# Designing a minibinder against FliT

The target is the flagellar protein FliT from Tissierellia.

Target sequence: MDANLNYEELLEQRSKSVDNILNNLKSWDGELDSGLEIIGLNQEEIDKIDTLNLQLSRFPHAQNEEYIETIKEIIKEQKKFQDTIKKQKEFLIESMQQLNKKDKVIKNYIHTSKNSLFIDKDVK

Starting binder: QDYLRELIREYRQAVAIAREVGRLIARNEREHPDEDDDEAAELRARLRILLAAFVALVRQFRRLFRLYARDEFDELLDDDDD

Co-folded model of the target and the binder:
Amino acid sequence: MDANLNYEELLEQRSKSVDNILNNLKSWDGELDSGLEIIGLNQEEIDKIDTLNLQLSRFPHAQNEEYIETIKEIIKEQKKFQDTIKKQKEFLIESMQQLNKKDKVIKNYIHTSKNSLFIDKDVK
Amino acid sequence: QDYLRELIREYRQAVAIAREVGRLIARNEREHPDEDDDEAAELRARLRILLAAFVALVRQFRRLFRLYARDEFDELLDDDDD
């Protein structure tokens, strides 16, 4: 738990993990699959920060302005990341709507064709 | 205080988006129950990746909120000493 790590070492490890999160978000290439990987990497870094914060809780004033400002920057970058992924949602919604329109036309054609022998359901 | 309210609003929006994506997957499955529609199956696969991303974002946003909001409260308490 806190075996041999002193206050300065705990702060340095937390600062490294916070920086890793920020860099991972800034390095994103805009693709959905790589975005999911970045989220996974950042989840691991947040796990480290949670553990470090628990260890740091025995020290007064362990939370400092540099840490808070970097967390704010991370939240800002995650909002940009989320907004970009939201555009992918809108694209998929549009694609689904076009598919449903296409299926409705095909189903209506097949129904009409059953009455007109265009599609031979029983033999051909 | 105002930033905390902004964080809560962003969290709620992310939850709403995740719920919407889940409903889109369920809708796709109801409208295309057969796996022989390659186009519908591909859209469902992309929707599942998107759902995984938004679920993960909701969890990470909540965790980032806890990292920030806890320190925000401590900072406000220090200001009261002035």

All structures and binding effects described here come from computation rather than experiment.

## The edges of the interface

Trial 1 makes E6M/Q13E in the binder's first helix, where E6 forms a salt bridge with target K79 and Q13 has no lasting contact. The variant ranks about level with the parent sequence, here the starting design, and is set aside. M6 loses the bridge while E13 gains one with target K86, so the effects may cancel.

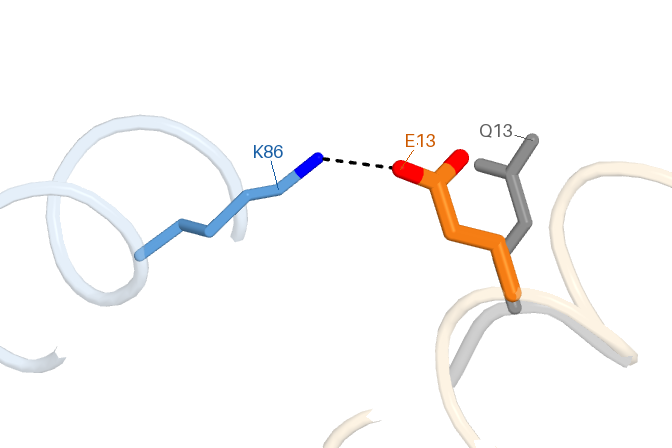
Q13E and target K86, with the old side chain gray, the new one orange and target residues blue. In every panel, a dashed line is a polar contact in that particular model; the text goes by what most predictions agree on, which may be fewer bonds.

Trial 2 is A14V/R63Y. Binder A14 grazes target Q82, and R63, in the second helix, rests on target I46 and pairs with D47 and D50. This ranks worse. V14 packs against Q82, and Y63 keeps I46 and hydrogen-bonds to D50, but a neutral ring probably suits this acidic patch less well than arginine.

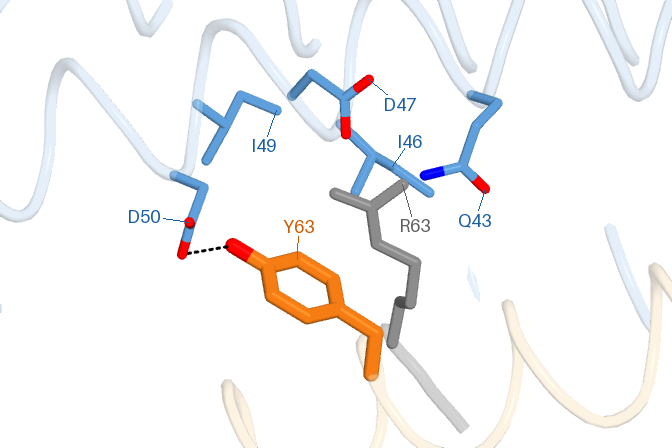
R63Y with target Q43, I46, D47, I49 and D50.

In trial 3, E6P/A52F replaces the binder's partner for target K79 and an alanine lying against target L36. The pair is predicted to destabilize the complex. P6 makes no lasting contact, and F52, despite its size, only brushes L36. Proline may disturb the helix, or the ring may not fit.

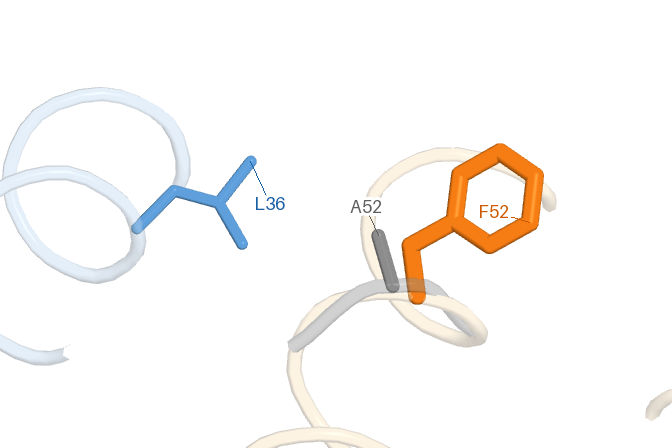
A52F beside target L36.

Trial 4 tests H32G/F61L. Binder H32, in a loop, touches target L99 and D103 and hydrogen-bonds to N100, while F61 skims target I75 and Q78. The ranking hardly moves, and the parent sequence stays. G32 gives up most of that contact, but binder N28 now bonds to N100 and L61 packs on Q78, perhaps compensating.

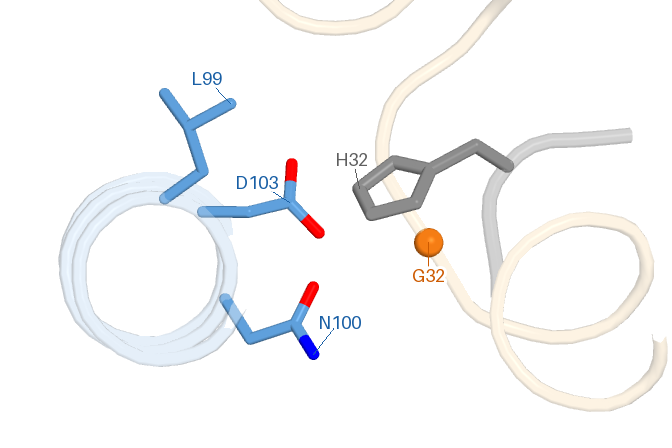
H32G with target L99, N100 and D103.

## The middle of the two helices

Trial 5 introduces E10L/Q60F. Binder E10 lies against target K79, and Q60 touches target I39 and hydrogen-bonds to its backbone. The result ranks better and becomes the parent sequence. L10 packs on K79 and Q82, with a backbone hydrogen bond to Q82, and F60 spreads across target N42, I46 and Q78. Both probably bury more surface, since even polar side chains offer carbon stems to pack against, but neither can be credited alone.

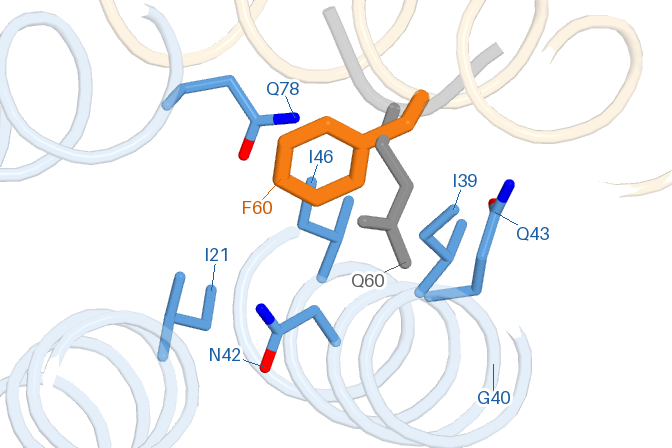
Q60F among target I21, I39, G40, N42, Q43, I46 and Q78.

Trial 6, A14T/L43M, alters the binder alanine near target Q82 and a leucine touching target S95, M96 and L99. It ranks worse. T14 hydrogen-bonds to Q82 and M43 trades L99 for L92, while binder L10 loses its backbone bond to Q82. Both branched replacements for A14 appear in poorer designs, so space there may be tight.

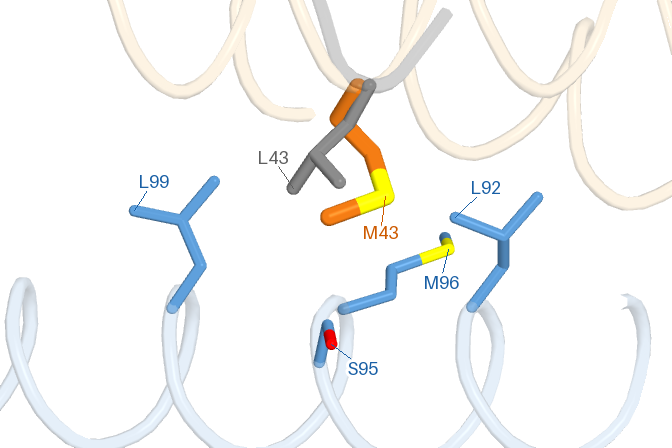
L43M with target L92, S95, M96 and L99.

Next comes trial 7, E39Q/F54L. Binder E39 touches target L99 and pairs with K102, and F54 covers target Q82 and I85. Predicted stability falls. Q39 keeps L99 without the salt bridge, and the smaller L54 reaches only I85; either loss could be responsible.

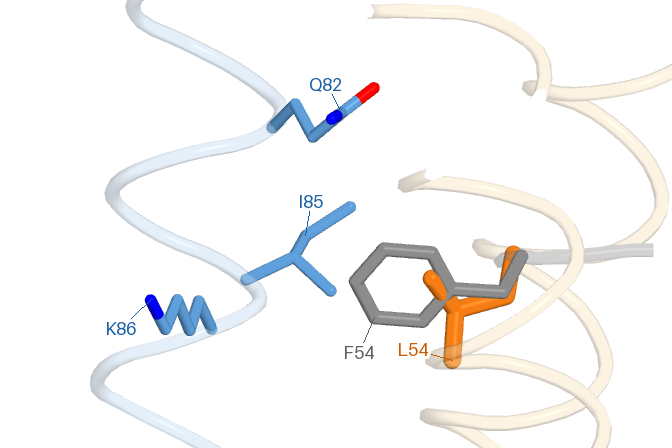
F54L with target Q82, I85 and K86.

## Around target K89

Trial 8 combines E6K, at a binder residue resting on target K79, with L50R, at one nestled among target L32, K89 and L92. The variant ranks far worse. No reliable bound arrangement emerges, so there are no new contacts to read. Arginine plausibly forces a charge into a greasy site beside K89, and K6 may also repel K79.

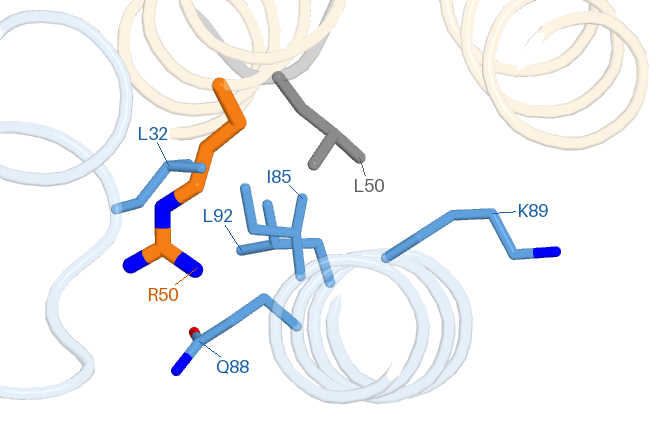
L50R, overlaid on the parent sequence's pose, with target L32, I85, Q88, K89 and L92.

Trial 9 makes the conservative changes Q13N/R27K. Binder Q13 now hydrogen-bonds to target Q82, whereas R27 has no persistent partner. The design ranks worse. K27 picks up target M96, but the shorter N13 seems unable to reach far enough to keep the bond.

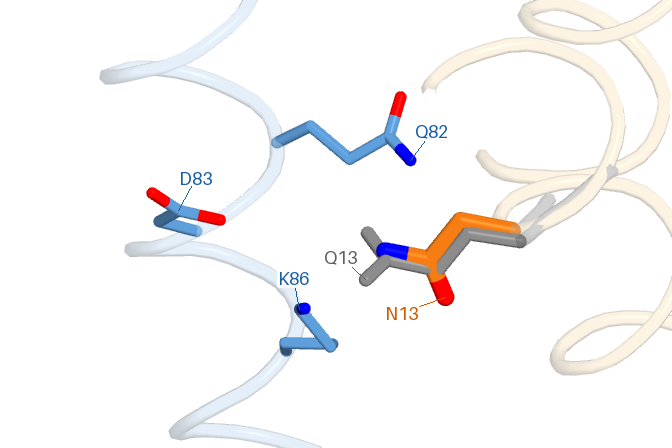
Q13N with target Q82, D83 and K86.

In trial 10, E20G/L50E replaces the binder's salt-bridge partner for target K89 and the leucine between target L32, K89 and L92. A large destabilization is predicted. G20 loses contact, while E50 keeps the leucine's neighbors and hydrogen-bonds to the K89 backbone. With either charge at position 50 faring badly, burying a charge is the likely cost, though glycine may also weaken the first helix.

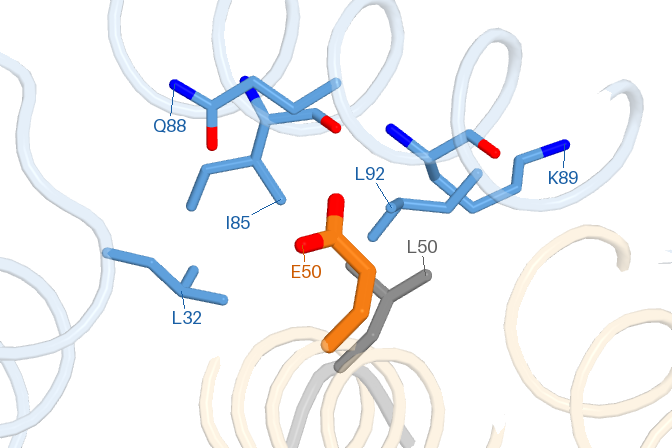
L50E with target L32, I85, Q88, K89 and L92.

Trial 11 is E6Q/L24F, at binder residues touching target K79 and I93, respectively. Its rank is essentially unchanged, and it is not kept. Q6 shifts to target I75, and F24 extends over I93, M96 and Q97. Extra contact at this edge apparently adds little.

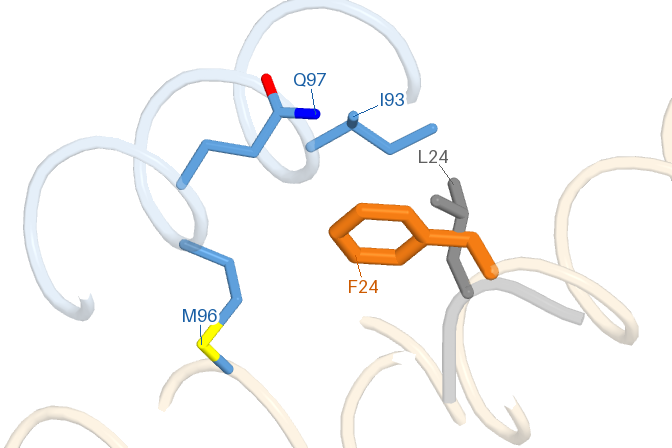
L24F with target I93, M96 and Q97.

## Along the second helix

Trial 12 enlarges two binder residues with V21L/A53I. V21 sits against target K89, and A53 scarcely reaches target L36 and I39. These changes are predicted to stabilize the complex and join the parent sequence. L21 still touches only K89, whereas I53 meets target L32, L36, I39 and I85. Filling that hydrophobic hollow is the likelier source of the gain, although it is not tested alone.

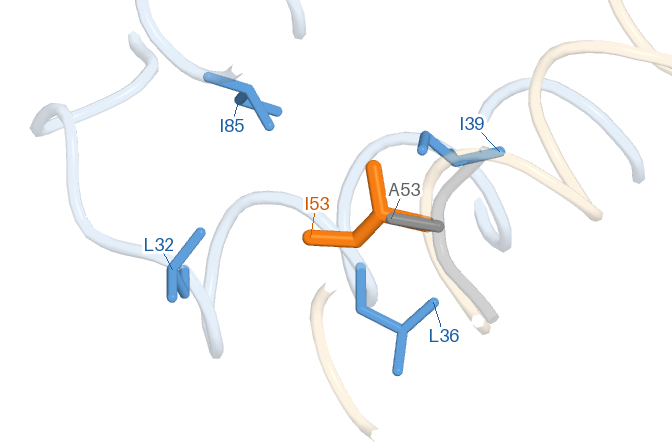
A53I among target L32, L36, I39 and I85.

Trial 13 applies N28Y/L67Q, where binder N28 touches target M96 and L67 packs on target I46 and I49. It ranks much worse. Y28 stays on M96, but Q67 leaves the isoleucines to hydrogen-bond with target D50, N53 and Y67. Such bonds compete with water and probably cannot repay the lost hydrophobic packing.

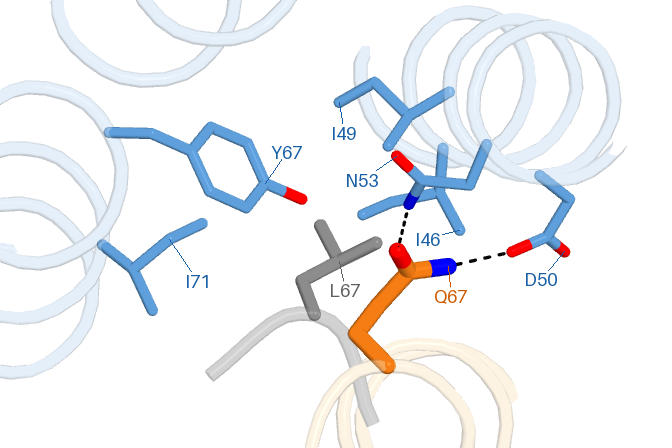
L67Q with target I46, I49, D50, N53, Y67 and I71.

For trial 14 the changes are L43K/F60P. Binder L43 contacts target S95 and M96, and F60 covers target N42, Q43, I46 and Q78. The ranking drops sharply. K43 adds target L92 and L99 and a hydrogen bond to S95, while P60 retains only glancing contact. Proline is the natural suspect, as it removes the ring and interrupts the helix's backbone hydrogen bonding.

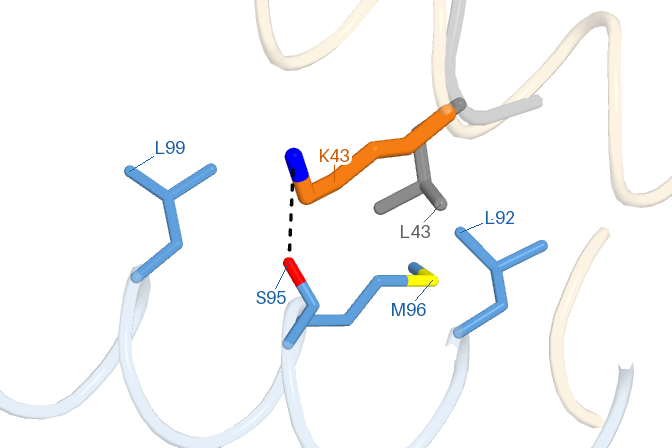
L43K with target L92, S95, M96 and L99.

Trial 15, L47R/F54Y, changes a binder leucine on target M96 and the phenylalanine on target Q82 and I85. This variant ranks worse. R47 touches L92 and M96, placing a charge on a nonpolar surface, and Y54 loses Q82, as L54 does. Either change could account for the decline.

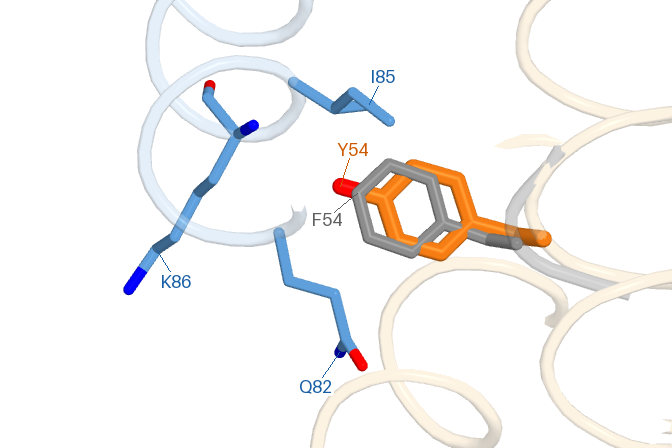
F54Y with target Q82, I85 and K86.

## Polar contacts along the target's long helix

Trial 16 makes E20S/D82Q. Binder E20 pairs with target K89, and D82, at the binder's tail, has no regular partner. Predicted stability is about the same, so the parent sequence stands. Neither new residue holds a contact. The salt bridge looks dispensable, which points further toward L50E in trial 10.

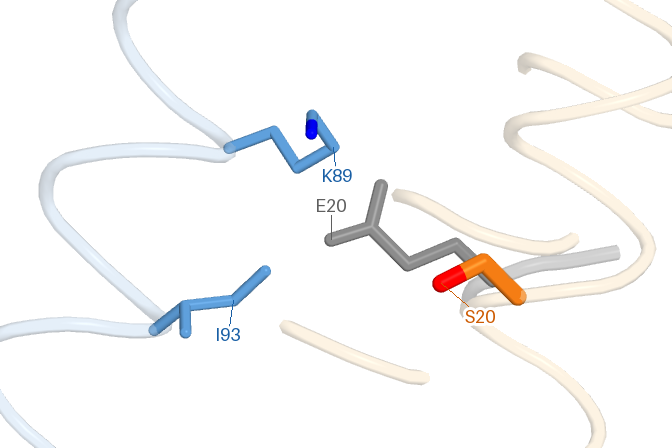
E20S with target K89 and I93.

Trial 17 tests L43K/F61N. Binder L43 lies on target S95 and M96, and F61 now packs on target Q78 and Q82. The design ranks better and becomes the parent sequence. K43 stretches along target L92, S95, M96 and L99 and hydrogen-bonds to S95, while N61 bonds to both glutamines, a natural match of amide groups. The gain may come from either change, but lysine's presence here implicates F60P in trial 14.

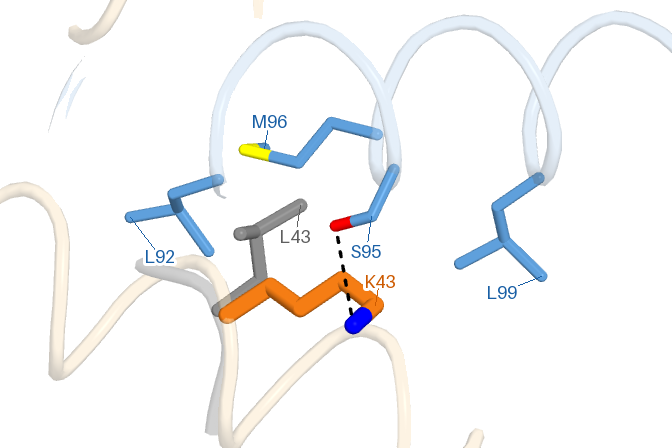
L43K, here paired with F61N, beside target L92, S95, M96 and L99.

Trial 18 is E6M/K43R. Binder E6 touches target I75 and K79, and K43 spans target L92, S95, M96 and L99. The variant ranks about equal and is not adopted. M6 keeps the same neighbors, while R43 retains only M96. Lysine's wider contacts may therefore matter little, hinting that N61 contributes to the preceding gain.

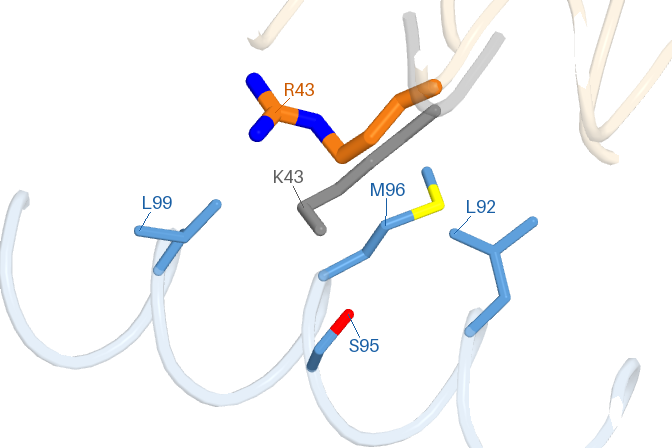
K43R with target L92, S95, M96 and L99.

## The assembled interface

The best design comes from trial 17 and carries E10L/V21L/L43K/A53I/Q60F/F61N. It ranks far better than the starting binder, and its interface is predicted with confidence.

Final binder: QDYLRELIRLYRQAVAIARELGRLIARNEREHPDEDDDEAAEKRARLRILLAIFVALVRFNRRLFRLYARDEFDELLDDDDD

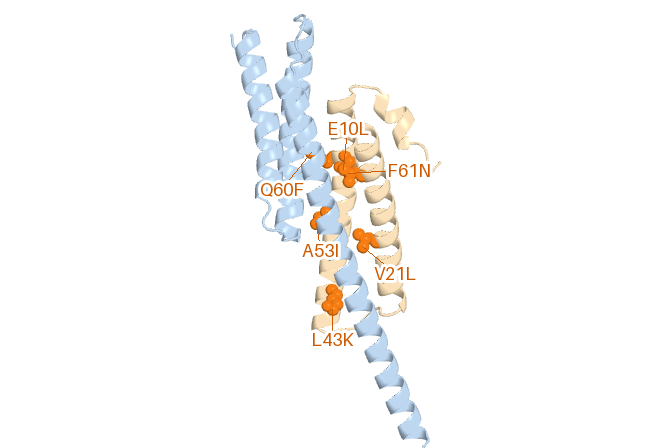
The final complex, with the target pale blue, the binder pale orange and side chains that differ from the start as orange spheres.

## What FliT wants from a binder

The predictions favor a hydrophobic stripe along the binder's second helix: L50 against target L32, K89 and L92; I53 against L32, L36 and I85; F54 on I85; F60 over I46 and Q78; and L67 on I49 and I71. On the first helix, leucine suits positions 10 and 21, beside target K79 and K89. Because every trial pairs two changes, these individual preferences are inferences.

Polar side chains are favored where they meet matching partners: binder R63 at target D47 and D50, Q13 at Q82, and N61 at Q78 and Q82. Position 43 accepts lysine or arginine, and positions 6, 20, 24 and 32 tolerate some variation.

The predictions argue against charge at binder position 50 and perhaps 47, a polar residue at 67, proline within the helices, and added bulk at 14 or 52. New hydrogen bonds appear to be a poor trade when they cost hydrophobic packing.